Mutations in a minibinder against a fungal cupin domain

The target was a cupin type-2 domain-containing protein from Dikarya, and the sequence used may represent only one domain of it.

Target sequence: MANFPTPSSEPPKHEMQHFPDMTTALPSESGEFRRVLWTGLYSQVVLMTIPVDGDIGEEVHTVDQILTFTSGKGLAQVGGEEQEVKAGDMVIVPAGTKHQFLNKGPTPLILYTVYSPAEHKPTTVHRTKEEGDREEEEGIDEAPAWSRRSKEQNEKEGWVKGE

Starting binder, a helical design of 90 residues: MTMKEYLIEALEFLIEVAEEKGAPQEKIDYQKDYLEKVKNGEIDFKENLDDIRDLAIYYNMLRAERGVPEEERQEAYNKFYKERLKIANQ

Structure prediction before any mutation:
């Protein structure tokens, strides 16, 4: 992950975050199941690697999720519909929609996903799906309170100012 | 290094790792069949550029697990990517 910014547990400063070559460069050398890259007031960017014969597992999130696949081949199951996915594809999972993603290829299925709002702790790294499942069960991988506020509250409290 | 030579090297490594990890035999056989097709010139590289990139990324990840330094792996991937671009532009 050369040249990626280091994730912060604090609300983001008003500064650019640059992730060079996300779709064309080599991924992290470890191929972690999940690694949070950045967490903002309203969204969160996460890199995921689904191992050969692996899956994310069937879930329903209360947040929106936008998945962009960068390597491998898989099957998206979203809202009772199926779609084969590959590098270059994007899938949107609206909040409240049952979904699952299966690796169907002979190589890892690699994607980055955007949650809106954040789903995970800003510094989360899960080396395996089992580690992620365990932390979810234990309630120790929760998005910070500052990522759960409305736009109105953030403006009122002076965290952001639109014009 | 030609794309054919690269793919043979990568696939032989992937098969070795799969055997060491005790992967299901049908997965290993799939990789061996693909390797034979590459050796026999039965794979159209231009029609399979995405599959080839997926293999190159996986090959790099497994070399990382074996402790191959990042600089060496990045150099090899850059050479692969240059060859892939040449094929894409034919």
């Amino acid at each position: 992950m050369a040249n990626f910014p280091t994730p912060s547990s604090e609300p983001p400063k008003h500064e650019m975050q640059h992730f060079p070559d996300m779709t064309t460069a080599l991924p992290s050398e470890s191929g972690e199941f999940r690694r949070v890259l950045w967490t903002g007031l309203y969204s969160q960017v996460v890199l995921m690697t689904i191992p050969v014969d692996g899956d994310i597992g069937e879930e329903v999130h209360t947040v929106d999720q936008i998945l962009t696949f960068t390597s491998g081949k898989g099957l998206a199951q979203v809202g009772g519909e199926e779609q084969e996915v590959k590098a270059g594809d994007m899938v949107i999972v609206p909040a409240g929609t049952k979904h699952q993603f299966l690796n169907k290829g002979p190589t890892p299925l690699i994607l980055y996903t955007v949650y809106s709002p954040a789903e995970h702790k800003p510094t989360t790294v899960h080396r395996t799906k089992e580690e992620g499942d365990r932390e979810e069960e234990e309630g120790i991988d929760e998005a910070p309170a500052w990522s759960r506020r409305s736009k109105e509250q953030n403006e009122k409290e002076g965290w952001v100012k639109g014009e | 290094m030609t794309m054919k030579e690269y793919l043979i090297e990568a696939l032989e490594f992937l098969i070795e790792v799969a055997e060491e990890k005790g992967a299901p035999q049908e997965k290993i056989d799939y990789q061996k069949d693909y390797l034979e097709k590459v050796k026999n010139g039965e794979i159209d590289f231009k029609e399979n550029l995405d599959d080839i990139r997926d293999l190159a990324i996986y090959y790099n990840m497994l070399r990382a697990e074996r402790g191959v330094p990042e600089e060496e792996r990045q150099e090899a991937y850059n050479k692969f990517y240059k060859e892939r671009l040449k094929i894409a532009n034919q």

The site combined strand residues of the target (Thr49, Thr70, Ser71, Lys73 and Ile110) with several loops, including the stretch from Asp21 to Gly31, Val52 and Asp53, and Pro106 to Pro108. All structures described here, like every gain, loss or tie in binding, were computed rather than measured. Each variant was built on the best design so far, called the working design, and compared with it. Mutations always refer to the binder.

The N60I variant's affinity was estimated to be lower than that of the starting design. Asn60, in binder helix 3, had rested against the target's Leu26. Isoleucine might seem a natural partner for leucine, but it made no lasting contact, and the binder's Met61 met Leu26 instead. Its branched shape may have fitted this spot poorly. The mutation was dropped.

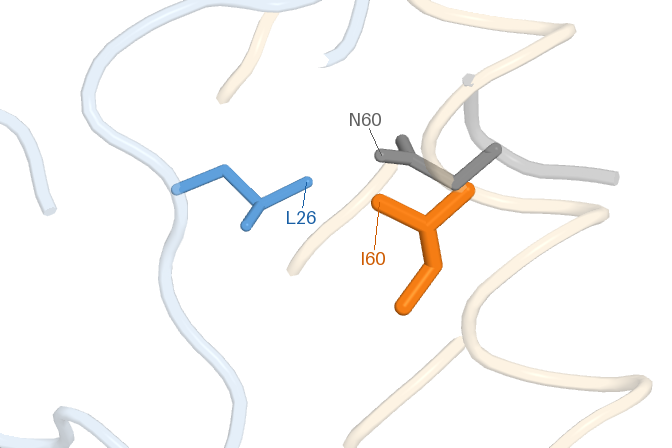
N60I beside target Leu26, with the old side chain in gray, the new one in orange and target residues in blue, as in all the close-ups. Dashes in these pictures mark polar contacts in a single prediction; the text goes by what most predictions agree on, which may be fewer bonds.

Grafting K27E and N60E onto the working design greatly loosened its predicted grip. Lys27, in helix 2, had formed a salt bridge with target Asp53, whereas Glu27 lay against Val52 and hydrogen-bonded to its backbone. Glu60 lost the contact with Leu26, and the binder adopted a different pose. Extra negative charge may have been unwelcome near the target's acidic loops, though the two effects could not be separated. Neither mutation was kept.

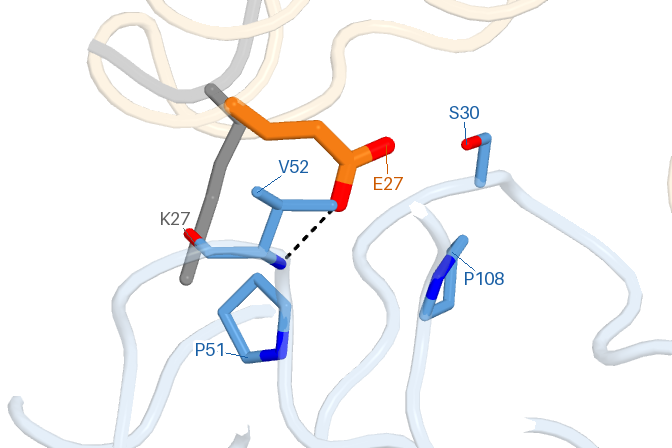
K27E with target Ser30, Pro51, Val52 and Pro108, the old binder overlaid on the new pose.

Following Y58R and E70I, the binder was predicted to bind much more weakly. Tyr58, in helix 3, had covered target Val52, Thr107 and Pro108, while Glu70, in helix 4, had sat near the like charge of target Glu29. The variant could not be placed reliably, so its contacts were unknown. Replacing an aromatic ring with a flexible, charged chain on a largely nonpolar patch was a plausible cause. Both mutations were discarded.

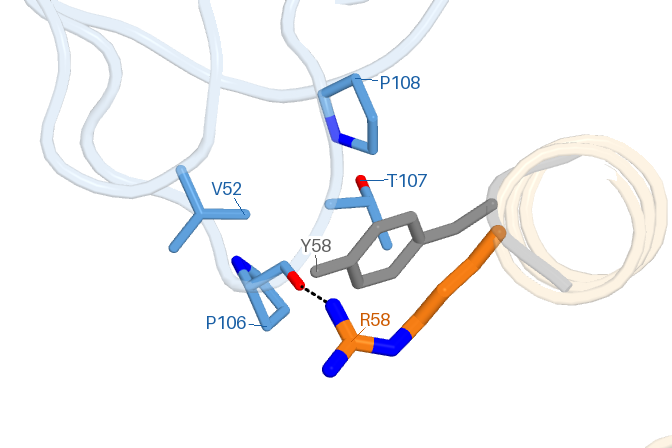
Y58R with target Val52, Pro106, Thr107 and Pro108.

The Y58F variant was expected to associate about as readily as the working design. Phenylalanine still lay on target Thr107 and Pro108, although it no longer reached Val52. This suggested that the ring did the useful work and the hydroxyl added little. Tyr58 was retained.

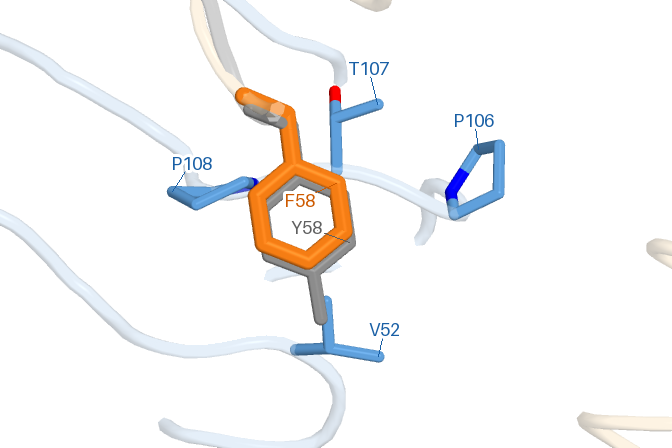
Y58F with target Val52, Pro106, Thr107 and Pro108.

After K27Q and Q74R, the computed affinity was higher. Gln27 gave up the salt bridge to target Asp53 and only brushed Val52. In helix 4, Gln74 had grazed target Leu26, and Arg74 grazed Ala2 instead. Elsewhere, the binder's Asp54 gained a salt bridge to Lys73 while losing its packing on Ser71, and the binder's Arg53 added a hydrogen bond to the Thr24 backbone. The benefit may have come from these indirect adjustments, and neither mutation could be credited alone. This variant became the working design.

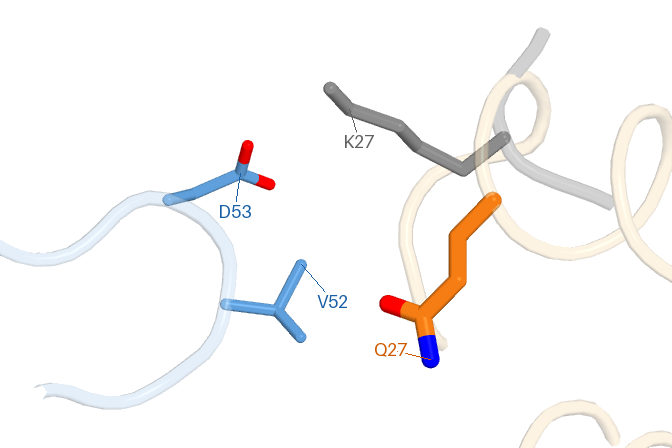
K27Q with target Val52 and Asp53.

In the model, L55M with N60D moved binding sharply downward. In helix 3, Leu55 had only just reached target Thr107, and the longer methionine packed against both Pro106 and Thr107. However, Asp60 lost Leu26, the pose shifted, and the binder's Arg53 lost its bond to Thr24. Isoleucine, glutamate and aspartate had now all failed to hold Leu26, which suggested a particular fit for Asn60, although Met55 may have shared the blame here. The pair was not kept.

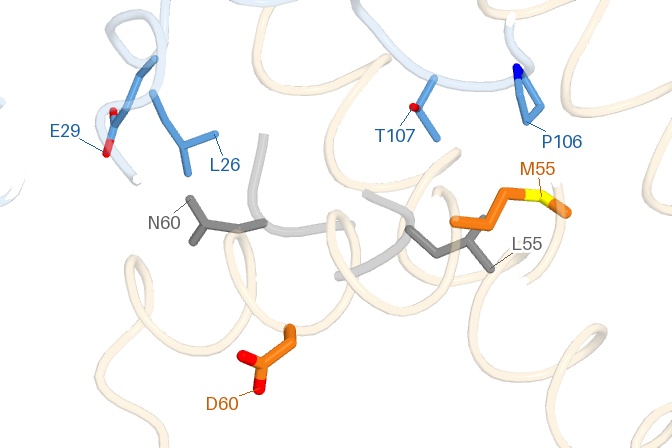
L55M and N60D with target Leu26, Glu29, Pro106 and Thr107.

The affinity of the variant carrying Y30W and D54T was estimated to be far below that of the working design. Tyr30, in helix 2, had lain against target Pro106. Asp54, in helix 3, had hydrogen-bonded to Ser71 and the Gly72 backbone, paired with Lys73 and packed against Thr107. No dependable pose emerged for the variant. Threonine lacks the charge and reach of aspartate and probably could not sustain that network, while the larger tryptophan may also have interfered. Both were dropped.

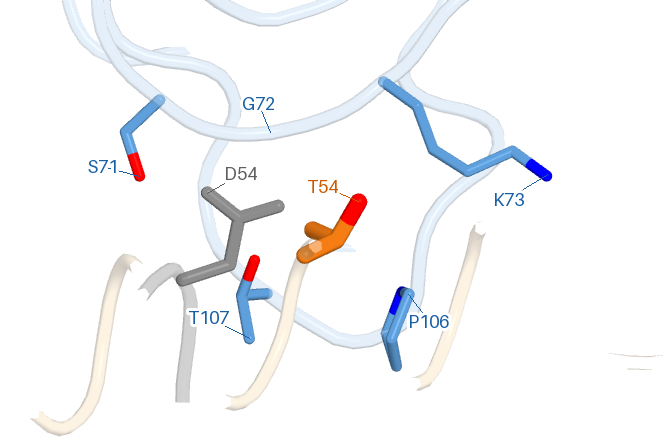
D54T with target Ser71, Gly72, Lys73, Pro106 and Thr107.

Adding Q31Y to the working design tightened its predicted hold on the target. Gln31, in helix 2, had made no persistent contact, but tyrosine packed against target Pro106 and hydrogen-bonded to its backbone. Aromatic rings pair well with proline, and the polar bond probably helped fix this one in place. The binder's Gln27 also settled onto Val52. These gains apparently outweighed the loss of contacts from binder Arg53 to Thr24, Tyr58 to Val52 and Tyr77 to Leu26. Q31Y was carried forward.

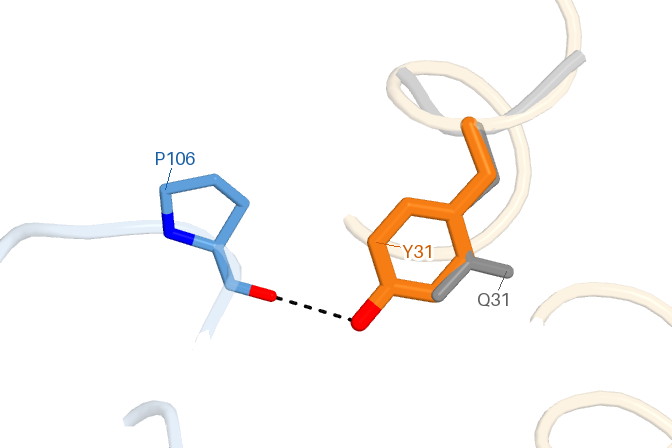
Q31Y with target Pro106.

Following M61V, the binder was expected to bind more weakly. Met61, in helix 3, had extended to target Pro108. The shorter valine met Pro27 instead, and the binder's Tyr77 regained Leu26, evidently without making up the difference. The position seemed to benefit from methionine's length and flexibility, and Met61 stayed.

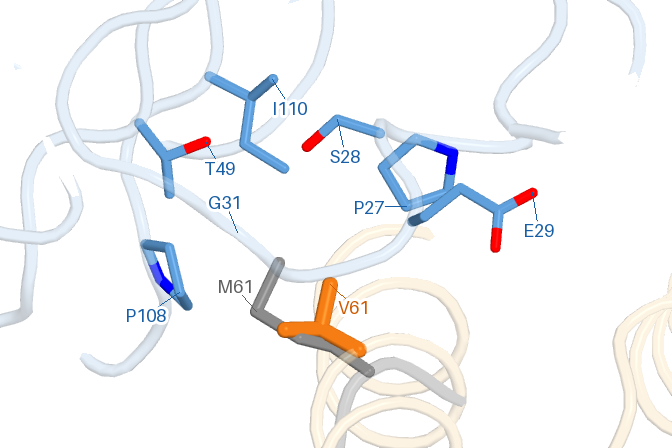
M61V with target Pro27, Ser28, Glu29, Gly31, Thr49, Pro108 and Ile110.

The variant with I57T and R73H was predicted to associate less readily than the working design. In helix 3, Ile57 had packed against target Ser71, and threonine kept that contact and added Pro27. In helix 4, Arg73 had formed a salt bridge with target Glu29, whereas the shorter, mostly neutral histidine merely skimmed Leu26. The binder's Tyr77 again picked up Leu26. Losing the charge pair was a likely cost, though a more polar residue at 57 may also have mattered. Neither mutation was adopted.

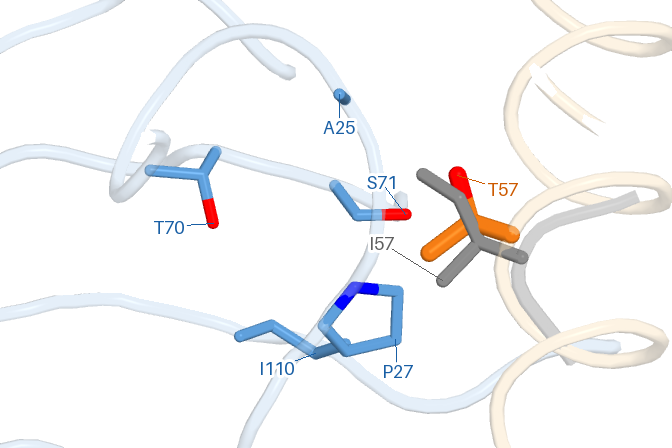
I57T with target Ala25, Pro27, Thr70, Ser71 and Ile110.

After D51V, the modelled affinity was lower. Asp51, in helix 3, had formed a salt bridge with target Lys73, and valine offered no stable contact in its place. As this was a single mutation, it suggested that the lysine was better served by two acidic partners than by the binder's Asp54 alone. Asp51 was retained.

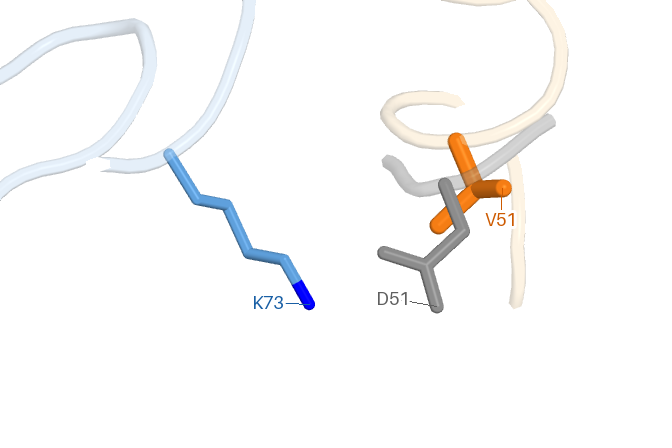
D51V with target Lys73.

According to the calculation, Y58K with E70P sent binding steeply downward. Tyr58 had been resting on target Thr107 and Pro108, and Glu70 had still been near target Glu29. The variant had no trustworthy pose from which to read new contacts. It echoed the earlier arginine variant, again pointing to a need for a ring at 58, although both had also changed position 70. The working design stayed as it was.

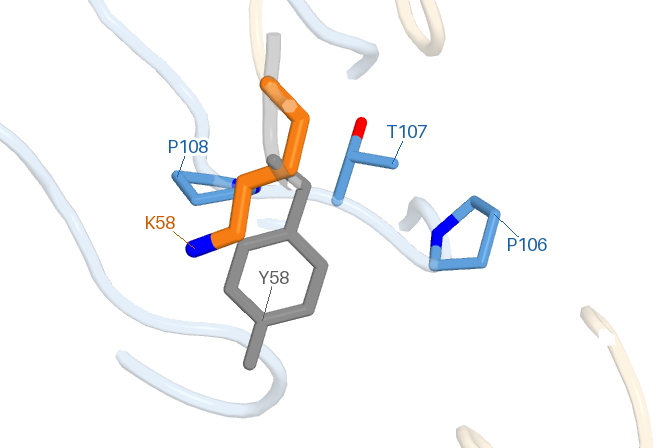
Y58K with target Pro106, Thr107 and Pro108.

The affinity of the variant combining R53S and E70P was estimated to be higher than that of the working design. Arg53, in helix 3, had hydrogen-bonded to the backbone of target Thr23 and Thr70, and serine made no regular contact. Pro70 lightly touched target Ala2 and removed the negative charge near Glu29. Relief of that repulsion may have helped, as may shedding a long side chain that was costly to immobilize, but neither mutation was tested alone. Proline's presence here also made Y58K the likelier cause of the preceding loss. Both mutations entered the working design.

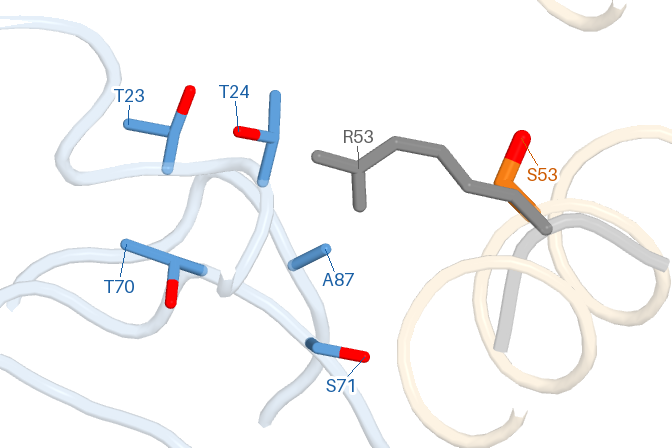
R53S with target Thr23, Thr24, Thr70, Ser71 and Ala87.

Introducing Y30F and M61Q greatly weakened the predicted grip. Phe30 kept the contact with target Pro106 and added Val52. Met61 had by now been lightly touching a broad patch of the target: Ala25, Ser28, Gly31, Thr49, Pro108 and Ile110. Glutamine only grazed Leu26 and Ser71, and the pose shifted. Together with M61V, this suggested that position 61 needed to be both long and nonpolar, although the missing hydroxyl at 30 could have contributed. The pair was discarded.

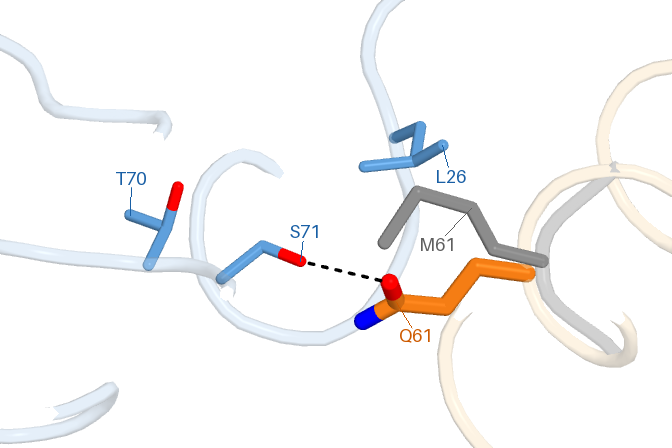
M61Q with target Leu26, Thr70 and Ser71, the old binder overlaid on the new pose.

Following Y30L and Y77Q, computed binding was much weaker. Leu30 still packed against target Pro106, as tyrosine had. Tyr77, in helix 4, had lain on target Thr24, and glutamine made no sustained contact. The binder took up a different pose, perhaps because two separate parts of the interface had each lost an aromatic ring. Neither mutation was kept.

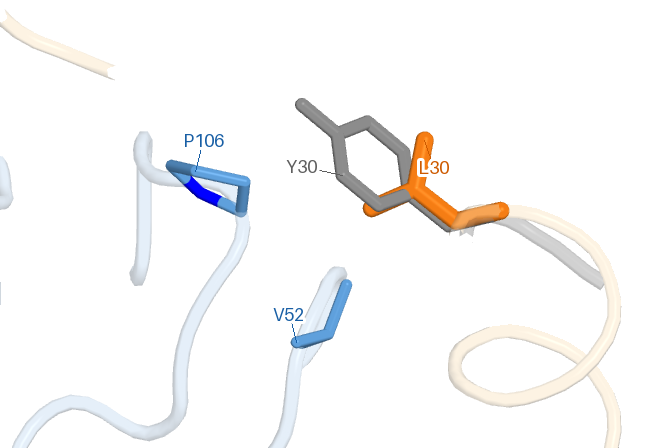
Y30L with target Val52 and Pro106, the old binder overlaid on the new pose.

The best design overall carried K27Q, Q31Y, R53S, E70P and Q74R. It was predicted to bind far better than the starting design, and its interface was modelled with confidence.

Final binder sequence: MTMKEYLIEALEFLIEVAEEKGAPQEQIDYYKDYLEKVKNGEIDFKENLDDISDLAIYYNMLRAERGVPPEERREAYNKFYKERLKIANQ

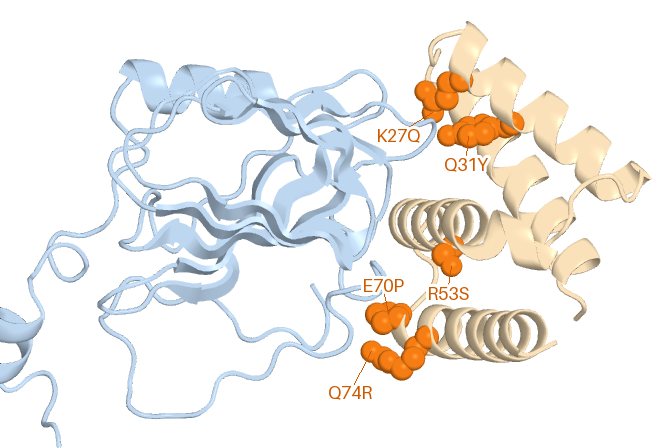
The whole final complex, with the target in pale blue, the binder in pale orange and the side chains that differ from the start as orange spheres.

Taken together, the predictions favored aromatic rings on the target's loop from Pro106 to Pro108: binder Tyr30 and Tyr31 against Pro106, with Tyr31 also bonding to its backbone, and tyrosine or phenylalanine at 58 over Thr107 and Pro108. They favored acidic residues at binder positions 51 and 54 around target Lys73, with Asp54 also bonding to Ser71 and Gly72. Binder Gln27 on Val52, Ile57 on Thr24, Ala25 and Ser71, and Tyr77 on Thr24 completed the main interface. Asn60 and the long, nonpolar Met61 were best left in place. On the weaker evidence of paired mutations, target Glu29 preferred arginine at binder position 73 and no acid at 70, while the original contacts from binder Lys27 and Arg53 were dispensable. The changes to avoid were removing an acidic partner of Lys73, shortening the side chain at 61 or putting isoleucine at 60, and probably also placing a positive charge at 58, an acid at 60 or a polar residue at 61.